Editing an antibody Fv against a DUF3768 domain-containing protein

The target is a DUF3768 domain-containing protein from Alphaproteobacteria: MSARIAELNDLLRTTFLTGRVVFTEGIRALPDDKREAVITAVRTFSAFTEGDDPYGEHDFGAFEIEEVGTVFWKIDYYDADYQYLSPDPAEPAVTRRVLTIMLAEEY

The starting Fv, with VH and VL each numbered sequentially: VH: EVQLVQSGAEVKKPGASVKVSCKASGYTFTYYAYHWVRQAPGQGLEWIGGIFGGNGKAVYRRKFQGRVTMTADTSTSTVYMELSSLRSEDTAVYYCARVSLRFYFDVWGQGTLVTVSS VL: DVQVTQSPSSLSASVGDRVTITCRSSQSVDPFLELYLPSWYLHKPGKAPQLLIYEASKRASGVPDRFSGSGSGTDFTLTISSLQPEDFATYYCMQPAEGQITFGQGTKVEIK

Computed backbone of the complex, before any changes:
């Protein structure tokens, strides 16, 4: 279950294609070079820890960017209408994934 | 300098397969995604799919599902697209393009003409 | 699936003319989802496509300032303020969306 969910989450995080990607205002306001560093760090993220990823789903991570501070990313699972939680996050056909990238102070 | 260099033109018969290469240079290959776009004679641009260089995971347009395979070789900084069960309508120029760290194609390969004829 | 329609399909214009090309998406772009704003490409036969505009309105590096982009929601526009001889080409908008990337059908610009 969580291995399948992690695969689907990793696919979105690295390709940006299999769900919706959202920047918060703090990320949008960064200089272009810093915003590009944030996106690169999200796509290449591998530092999952027991504290940040206790269920092995690969649905959250945090990292530092010089002169920006702490950045969080997370993936949420919605139903087809973005109204309720997904009935089965392991099933792409009934799940809309949203990856949000934010400054830690915006979490 | 930043560039993508593709393999040369191919002539194939219907039913065969073709594998086109796209070699990246001048930047960190594993940080980017690479997409394939084709243009058949007299037609517009058509997206085929994309692959992330860092982990080799690919997403294909539904039309090509089952006929296309994309792979990445980090040791040579090269992505490949293989299209099988070729038909005459697959005759096209095939482009690889780097997706920026956003959703647009900022670097393009020179194109590879694939001709499918009996 | 998202459909993207460009208008016109072709046009002829003189050097110095102002040219406007529109791109309409079947789905509205949420203004908070900037990654899904369209981009515009120039394509000449025998050449690779060339990025002109990204995120609806931002000019790519090295692109002359006679090219500009605008729009929101479902309707986006590429404008060439003073057409030059080197601007005859086919122009494409590209709409990224969840799970797919869609090009418009193209607009051929011919110099009279």
């Amino acid at each position: 279950m969580s291995a399948r969910i992690a695969e689907l989450n990793d696919l979105l995080r690295t390709t940006f294609l299999t769900g919706r990607v959202v920047f918060t205002e703090g990320i949008r306001a960064l200089p272009d070079d810093k915003r590009e560093a944030v996106i690169t760090a999200v796509r290449t993220f591998s530092a999952f820890t027991e504290g940040d990823d206790p269920y092995g789903e690969h649905d959250f991570g945090a990292f530092e960017i010089e002169e920006v501070g702490t950045v969080f990313w997370k993936i949420d699972y919605y139903d087809a209408d973005y109204q309720y939680l997904s009935p089965d996050p392991a099933e792409p056909a009934v799940t809309r994934r949203v990856l949000t990238i934010m400054l830690a102070e915006e979490y | 300098e930043v560039q993508l260099v593709q393999s040369g033109a191919e002539v194939k018969k219907p039913g065969a397969s073709v594998k086109v290469s796209c070699k990246a240079s001048g930047y960190t290959f594993t940080y980017y995604a690479y997409h394939w776009v084709r243009q058949a004679p007299g037609q517009g641009l058509e997206w085929i799919g994309g692959i992330f260089g860092g982990n080799g995971k690919a997403v294909y347009r539904r039309k090509f599902q089952g006929r296309v395979t994309m792979t990445a070789d980090t040791s040579t900084s090269t992505v490949y697209m293989e299209l099988s069960s070729l038909r005459s309508e697959d005759t096209a120029v095939y482009y690889c393009a780097r997706v920026s760290l956003r959703f647009y194609f900022d670097v393009w390969g020179q194109g590879t003409l694939v001709t499918v004829s009996s | 699936d998202v459909q993207v329609t460009q208008s016109p399909s072709s046009l002829s214009a003189s050097v110095g003319d102002r040219v406007t090309i529109t791109c309409r998406s079947s789905q509205s772009v949420d203004p908070f989802l900037e990654l899904y704003l369209p981009s515009w490409y120039l394509h000449k036969p025998g050449k690779a496509p060339q990025l002109l505009i990204y995120e609806a309105s931002k000019r790519a590096s090295g692109v002359p300032d006679r090219f500009s982009g605008s729009g929101s929601g479902t309707d986006f526009t590429l404008t060439i303020s003073s057409l030059q001889p080197e601007d005859f080409a086919t122009y494409y908008c590209m709409q990224p969306a969840e799970g797919q990337i869609t090009f418009g059908q193209g607009t051929k610009v011919e110099i009279k």

Every structure and every change in binding described here comes from computation, not from measurement.

What does VL Y36D, in CDR-L1, do to the starting design? It is predicted to weaken binding. The tyrosine hydrogen-bonds to the backbone of target G19 and V21, whereas the aspartate mutant cannot be placed on the target with confidence. Aspartate is much shorter and, when charged, has no side-chain hydrogen to donate, so it probably cannot replace those bonds. The starting design remains the current lead.

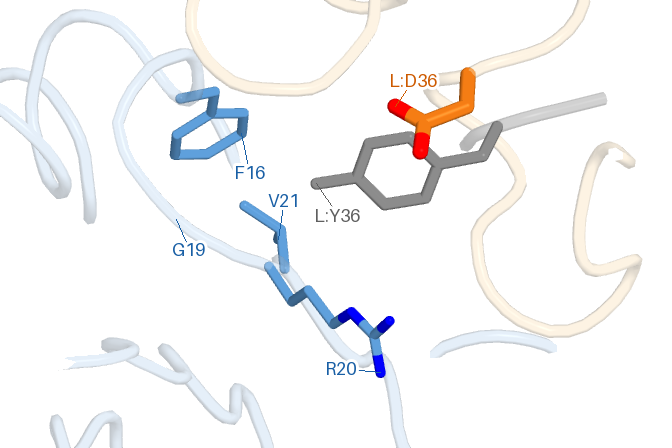
VL Y36D is shown with the old side chain in gray, the new one in orange, and target F16, G19, R20 and V21 in blue. Each close-up shows one of several predicted models, with close polar atoms joined by dashes; the text follows the consensus of the predictions, so the two can differ.

How does VL F32L, earlier in the same loop, compare? Predicted binding is essentially unchanged. The phenylalanine rests against target R28, in a helix, and the smaller leucine only grazes that residue. This suggests that the ring's contact contributes little in this setting. The edit is not kept.

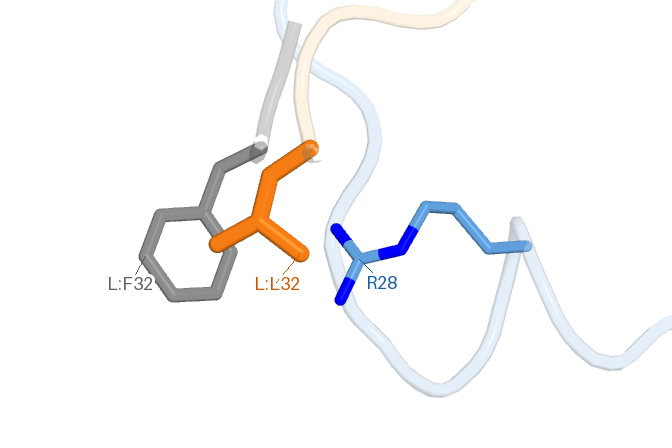
VL F32L is shown beside target R28.

What follows from VL P96V, in CDR-L3? The result is a predicted gain. The proline has no consistent contact with the target, and the valine only brushes target L17, but the surrounding interface shifts. VL F32 gains a backbone hydrogen bond with target R28, and VL Y36 gains a hydrogen bond to the backbone of target F16. Meanwhile, packing is lost between VH H35 and target L17, VL L33 and target V22, and VL E34 and target F23. Removing proline's backbone constraint may let the VL loops settle into better hydrogen-bonding positions. This mutant becomes the current lead.

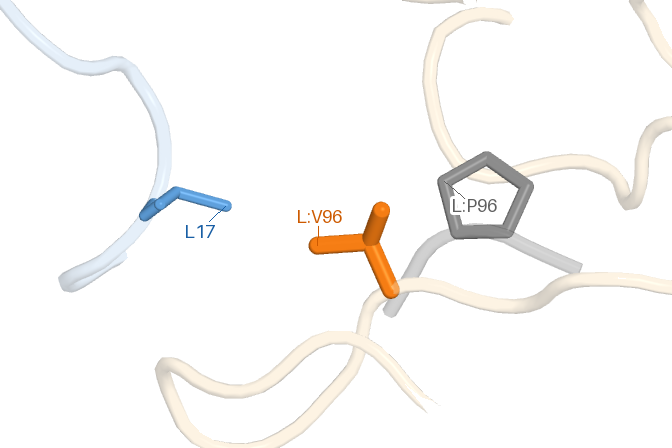
VL P96V is shown with target L17.

How does the current lead respond to a larger ring in CDR-H2, with VH F52W? Binding is predicted to weaken. The phenylalanine lies against both T14 and R43 of the target, while the tryptophan keeps only the contact with R43. The smaller ring seems better shaped to meet these helical residues together, and it stays.

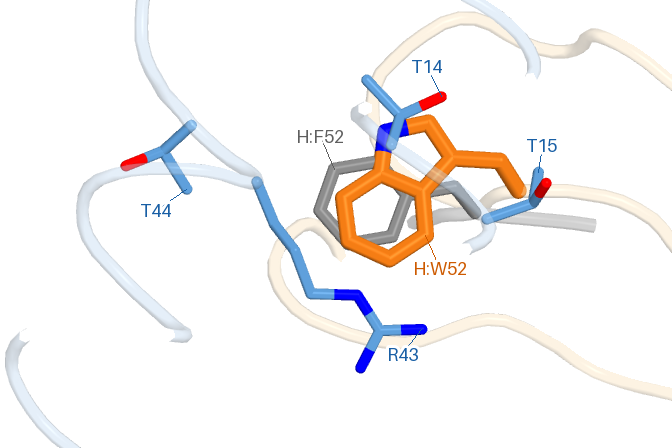
VH F52W is shown among target T14, T15, R43 and T44.

What happens when VL L33K puts a positive charge in CDR-L1? There is a large predicted loss. The leucine sits against target R20, in a strand, and the lysine mutant yields no reliable bound structure. A leucine can pack along an arginine without any charge conflict, whereas a lysine would plausibly be repelled. The current lead keeps its leucine.

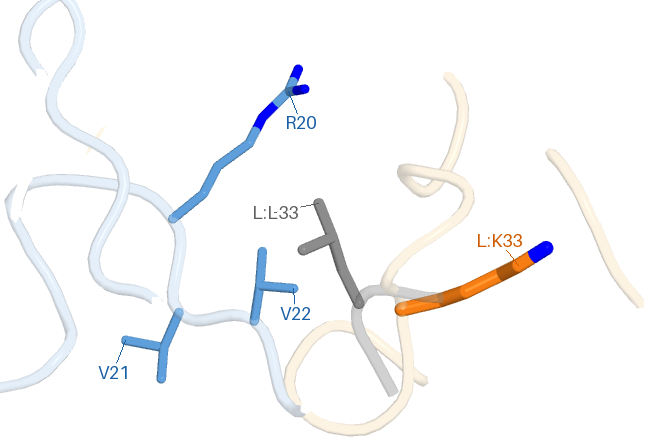
VL L33K is shown next to target R20, V21 and V22.

What is the effect of adding a side chain in CDR-L3 with VL G99V? The edit is predicted to weaken binding. Glycine and valine both make a backbone-to-backbone hydrogen bond with target L17, so the differences lie elsewhere: VH V59 loses its packing against target L17, and VL E34 loses the salt bridge it makes with target R28 in the current lead. Making room for a branched side chain may shift how the Fv sits on the target. The glycine is retained.

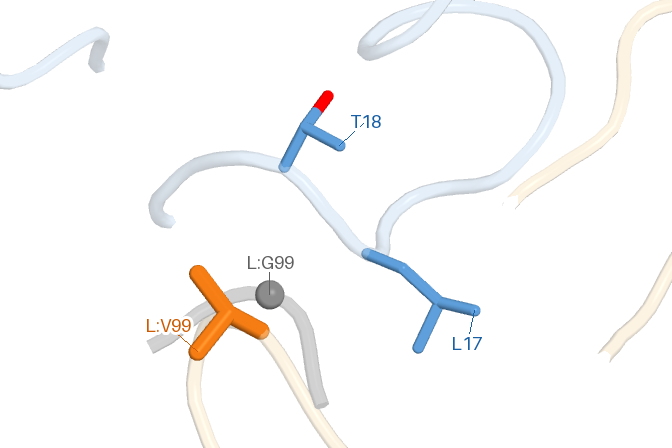
VL G99V is shown with target L17 and T18.

How does a charge reversal in CDR-L1, VL E34R, fare? It is predicted to weaken binding greatly. The glutamate forms a salt bridge with target R28, and with arginine in its place no dependable binding arrangement emerges. The likely reason is that an attraction becomes a repulsion, in a region where the target also presents R35. The edit is dropped.

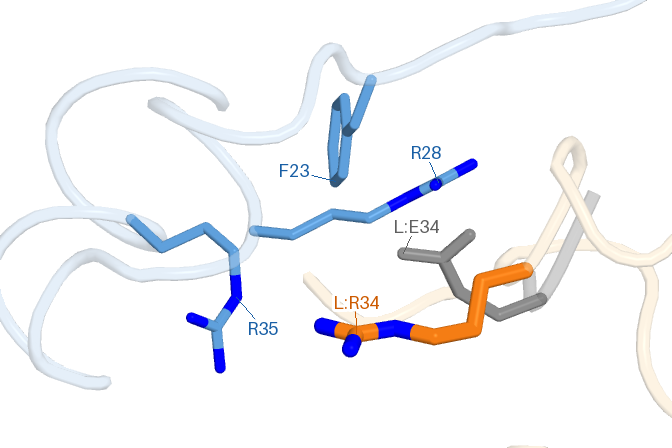
VL E34R is shown with target F23, R28 and R35.

What comes of VH Y31N, which trades a ring in CDR-H1 for a small amide? This edit is predicted to strengthen binding. The tyrosine lies against target T40 and T44, on one face of a helix, and the asparagine touches only T40. A small polar side chain is a reasonable neighbor for threonines, but the contacts alone do not explain the gain. VH Y31N joins VL P96V in the current lead.

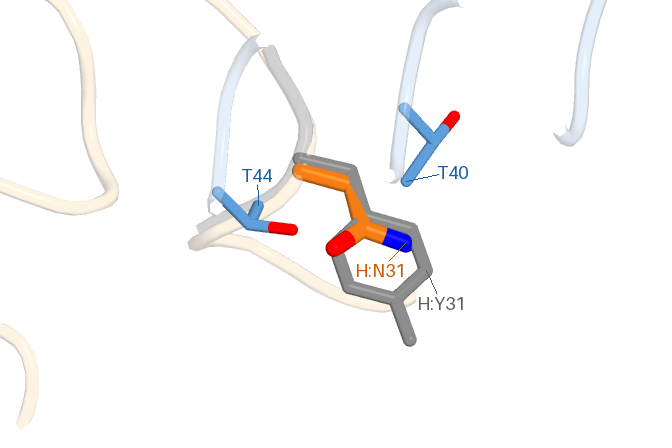
VH Y31N is shown beside target T40 and T44.

What if VL Y36F removes the hydroxyl from the CDR-L1 tyrosine? The predicted loss is large. In the current lead, the tyrosine hydrogen-bonds to the backbone of target F16 and V21 and also packs against V21. The phenylalanine touches both residues but makes no such bonds. Nearby, VL L33 picks up contact with target V21 as VL L35 loses it, and the salt bridge from VL E34 to target R28 disappears. Taken with the aspartate mutant, this suggests that the position needs a hydroxyl held at the full reach of the ring. The tyrosine stays.

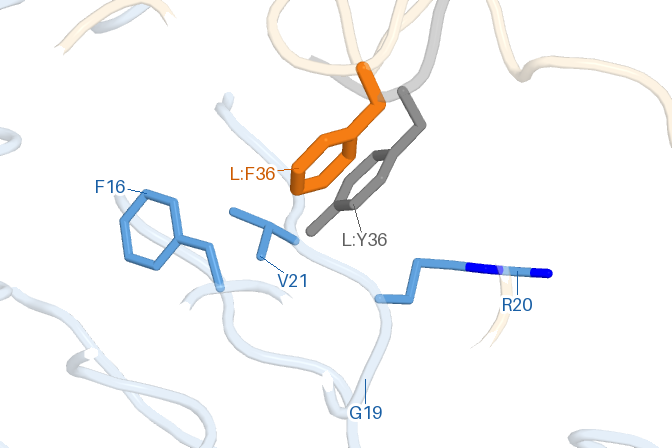
VL Y36F is shown with target F16, G19, R20 and V21.

How do VH F103R in CDR-H3 and VL L33F in CDR-L1 behave together? Binding is predicted to weaken sharply. Before the edits, VH F103 lies against target F16 and L17, and VL L33 against target R20; afterward, the complex is too uncertain to assign contacts. Putting a charge against a hydrophobic patch is a plausible cost, but the bulkier ring at VL position 33 could also contribute. Neither edit is carried forward.

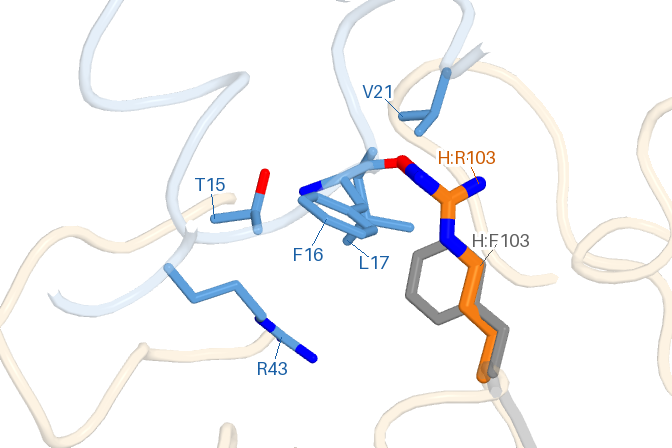
VH F103R is shown among target T15, F16, L17, V21 and R43.

What results from pairing VH S100K, in CDR-H3, with VL F32L? The pair gives a predicted loss. The serine only skims target R43, and the lysine makes similarly faint contact with target E36, without a salt bridge. VL F32 has a backbone hydrogen bond with target R28, while the leucine holds no lasting target contact. VH R102 gains packing against target F23, evidently without making up the difference. Although VL F32L alone is about neutral in the starting design, that design lacks the backbone bond, so the loss cannot be pinned on the lysine. The current lead is unchanged.

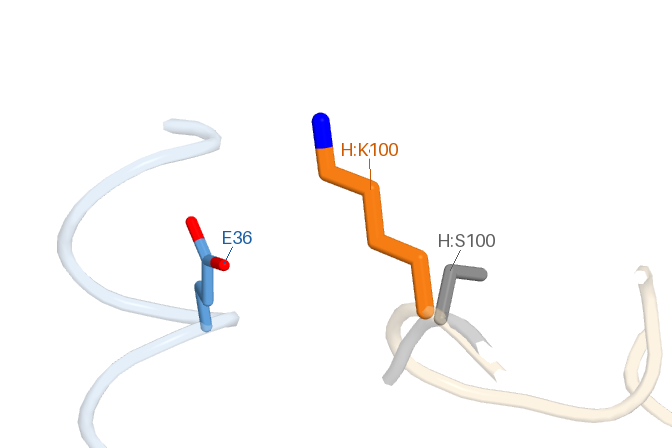
VH S100K is shown with target E36.

Where does combining VH F103R with VL Y36F lead? It leads to a large predicted loss. The original side chains supply packing against target F16 and L17 and hydrogen bonds to the neighboring target backbone, and the mutant has no trustworthy placement on the target. Since VL Y36F is very costly by itself, this result says little about VH F103R, whose separate effect remains unknown. Both edits are set aside.

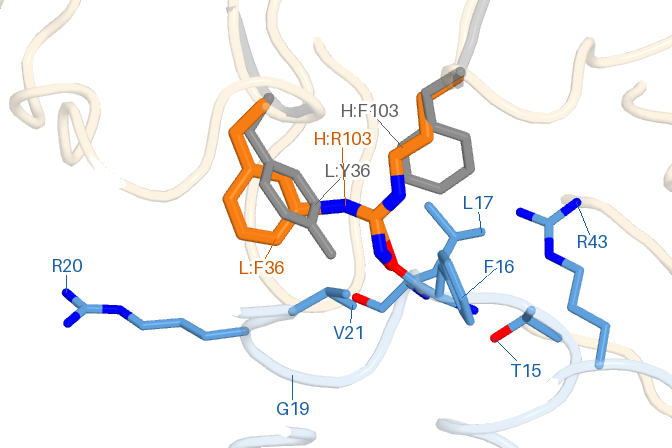
VL Y36F and VH F103R are shown with target T15, F16, L17, G19, R20, V21 and R43.

What about replacing the CDR-L1 glutamate with an uncharged aromatic residue, VL E34Y? The edit is predicted to weaken binding severely. The glutamate's salt bridge with target R28 gives way to tyrosine packing against target F23 and R28, with a hydrogen bond to target R35. These contacts look useful, yet tyrosine and arginine both fare badly here, and both remove the negative charge. That charge is probably what this arginine-bearing part of the target favors, and the glutamate is kept.

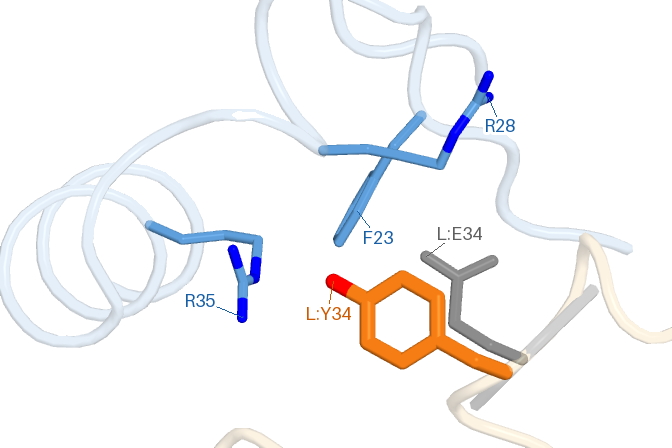
VL E34Y is shown next to target F23, R28 and R35.

What do two new leucines do, VH A33L in CDR-H1 and VH K57L in CDR-H2? Together they are predicted to strengthen binding. The alanine makes no regular target contact, whereas its replacement reaches target T15 and R43. The lysine only grazes target E7, D10, L11, T14 and T15, whereas its replacement settles against D10 and L11. VH N55 loses its hydrogen bond to target T14. Firmer packing on the helical surface appears to outweigh that loss, though neither leucine can be credited separately. Both enter the current lead.

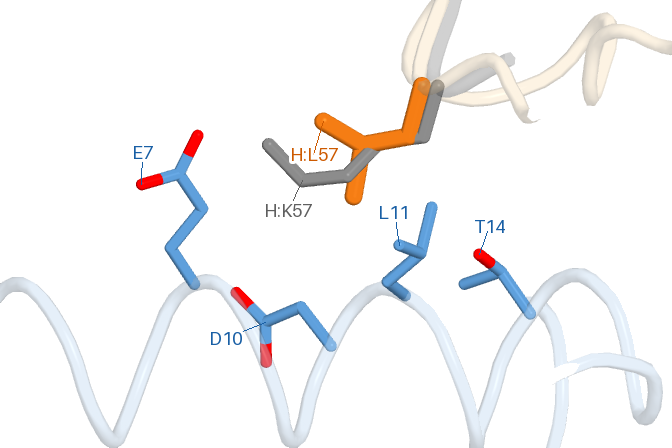
VH K57L is shown with target E7, D10, L11 and T14.

What does removing a CDR-L1 side chain with VL L37G do? It brings a predicted loss. Neither the leucine nor the glycine is in sustained contact with the target, but VL E34 loses the salt bridge it now makes with target R35. The leucine may help support the loop's shape, which a flexible glycine would hold less well. The edit is not adopted.

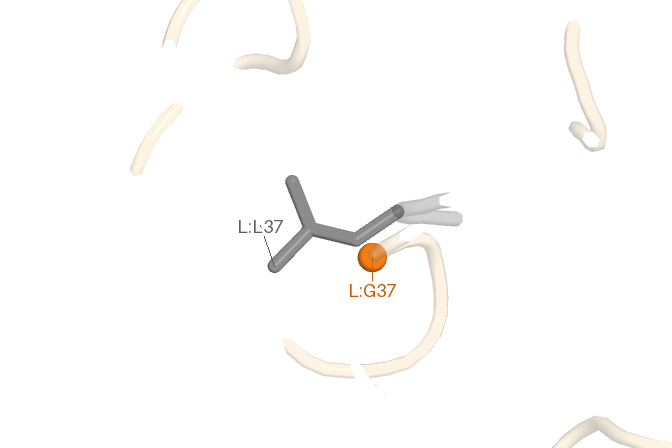
VL L37G is shown with no target residue close enough to be drawn.

The best design overall carries VH Y31N, A33L and K57L together with VL P96V. It shows a large predicted gain in binding over the start, and its interface is modelled with confidence. Its sequence is: VH: EVQLVQSGAEVKKPGASVKVSCKASGYTFTNYLYHWVRQAPGQGLEWIGGIFGGNGLAVYRRKFQGRVTMTADTSTSTVYMELSSLRSEDTAVYYCARVSLRFYFDVWGQGTLVTVSS VL: DVQVTQSPSSLSASVGDRVTITCRSSQSVDPFLELYLPSWYLHKPGKAPQLLIYEASKRASGVPDRFSGSGSGTDFTLTISSLQPEDFATYYCMQVAEGQITFGQGTKVEIK

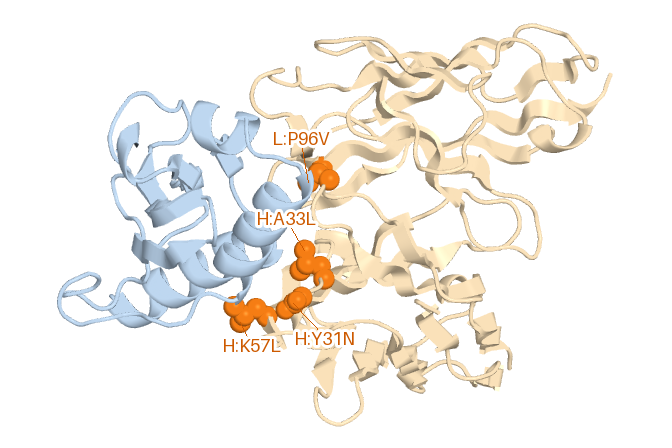
The whole final complex is shown with the target in pale blue, the binder in pale orange, and the side chains that differ from the start as orange spheres.

Around the target's loop from F16 to G19 and the strand that follows, the predictions favor hydrogen bonds to the backbone surrounded by hydrophobic packing. VL position 36 calls for tyrosine, which in the final design bonds to the backbone of target F16, G19 and V21. Glycine is preferred to valine at VL position 99, whose backbone pairs with that of target L17. VH F103 covers target F16 and L17, with VH V59 and VL I101 also meeting L17. VL L35 lies against target F16, V21 and F23, and VL L33 against target R20 and V22. Of these packing positions, only VL position 33 is edited alone, so the case for the others rests mainly on their modelled contacts.

Near target R28 and R35, the predictions favor a negative charge, supplied by VL E34, which forms salt bridges with both. On the helical surface facing VH, they favor side chains of moderate size: the pair of leucines at VH positions 33 and 57, phenylalanine over tryptophan at VH position 52, and asparagine over tyrosine at VH position 31. Behind the interface they favor VL V96 and VL L37, probably for the way these position the contacting loops.

The changes to avoid, by these predictions, are losing the hydroxyl of VL Y36, removing or reversing the charge of VL E34, and placing a lysine beside target R20. In the mutants examined, new aromatic packing does not make up for losing the backbone hydrogen bonds of VL Y36 or the charge pairing of VL E34.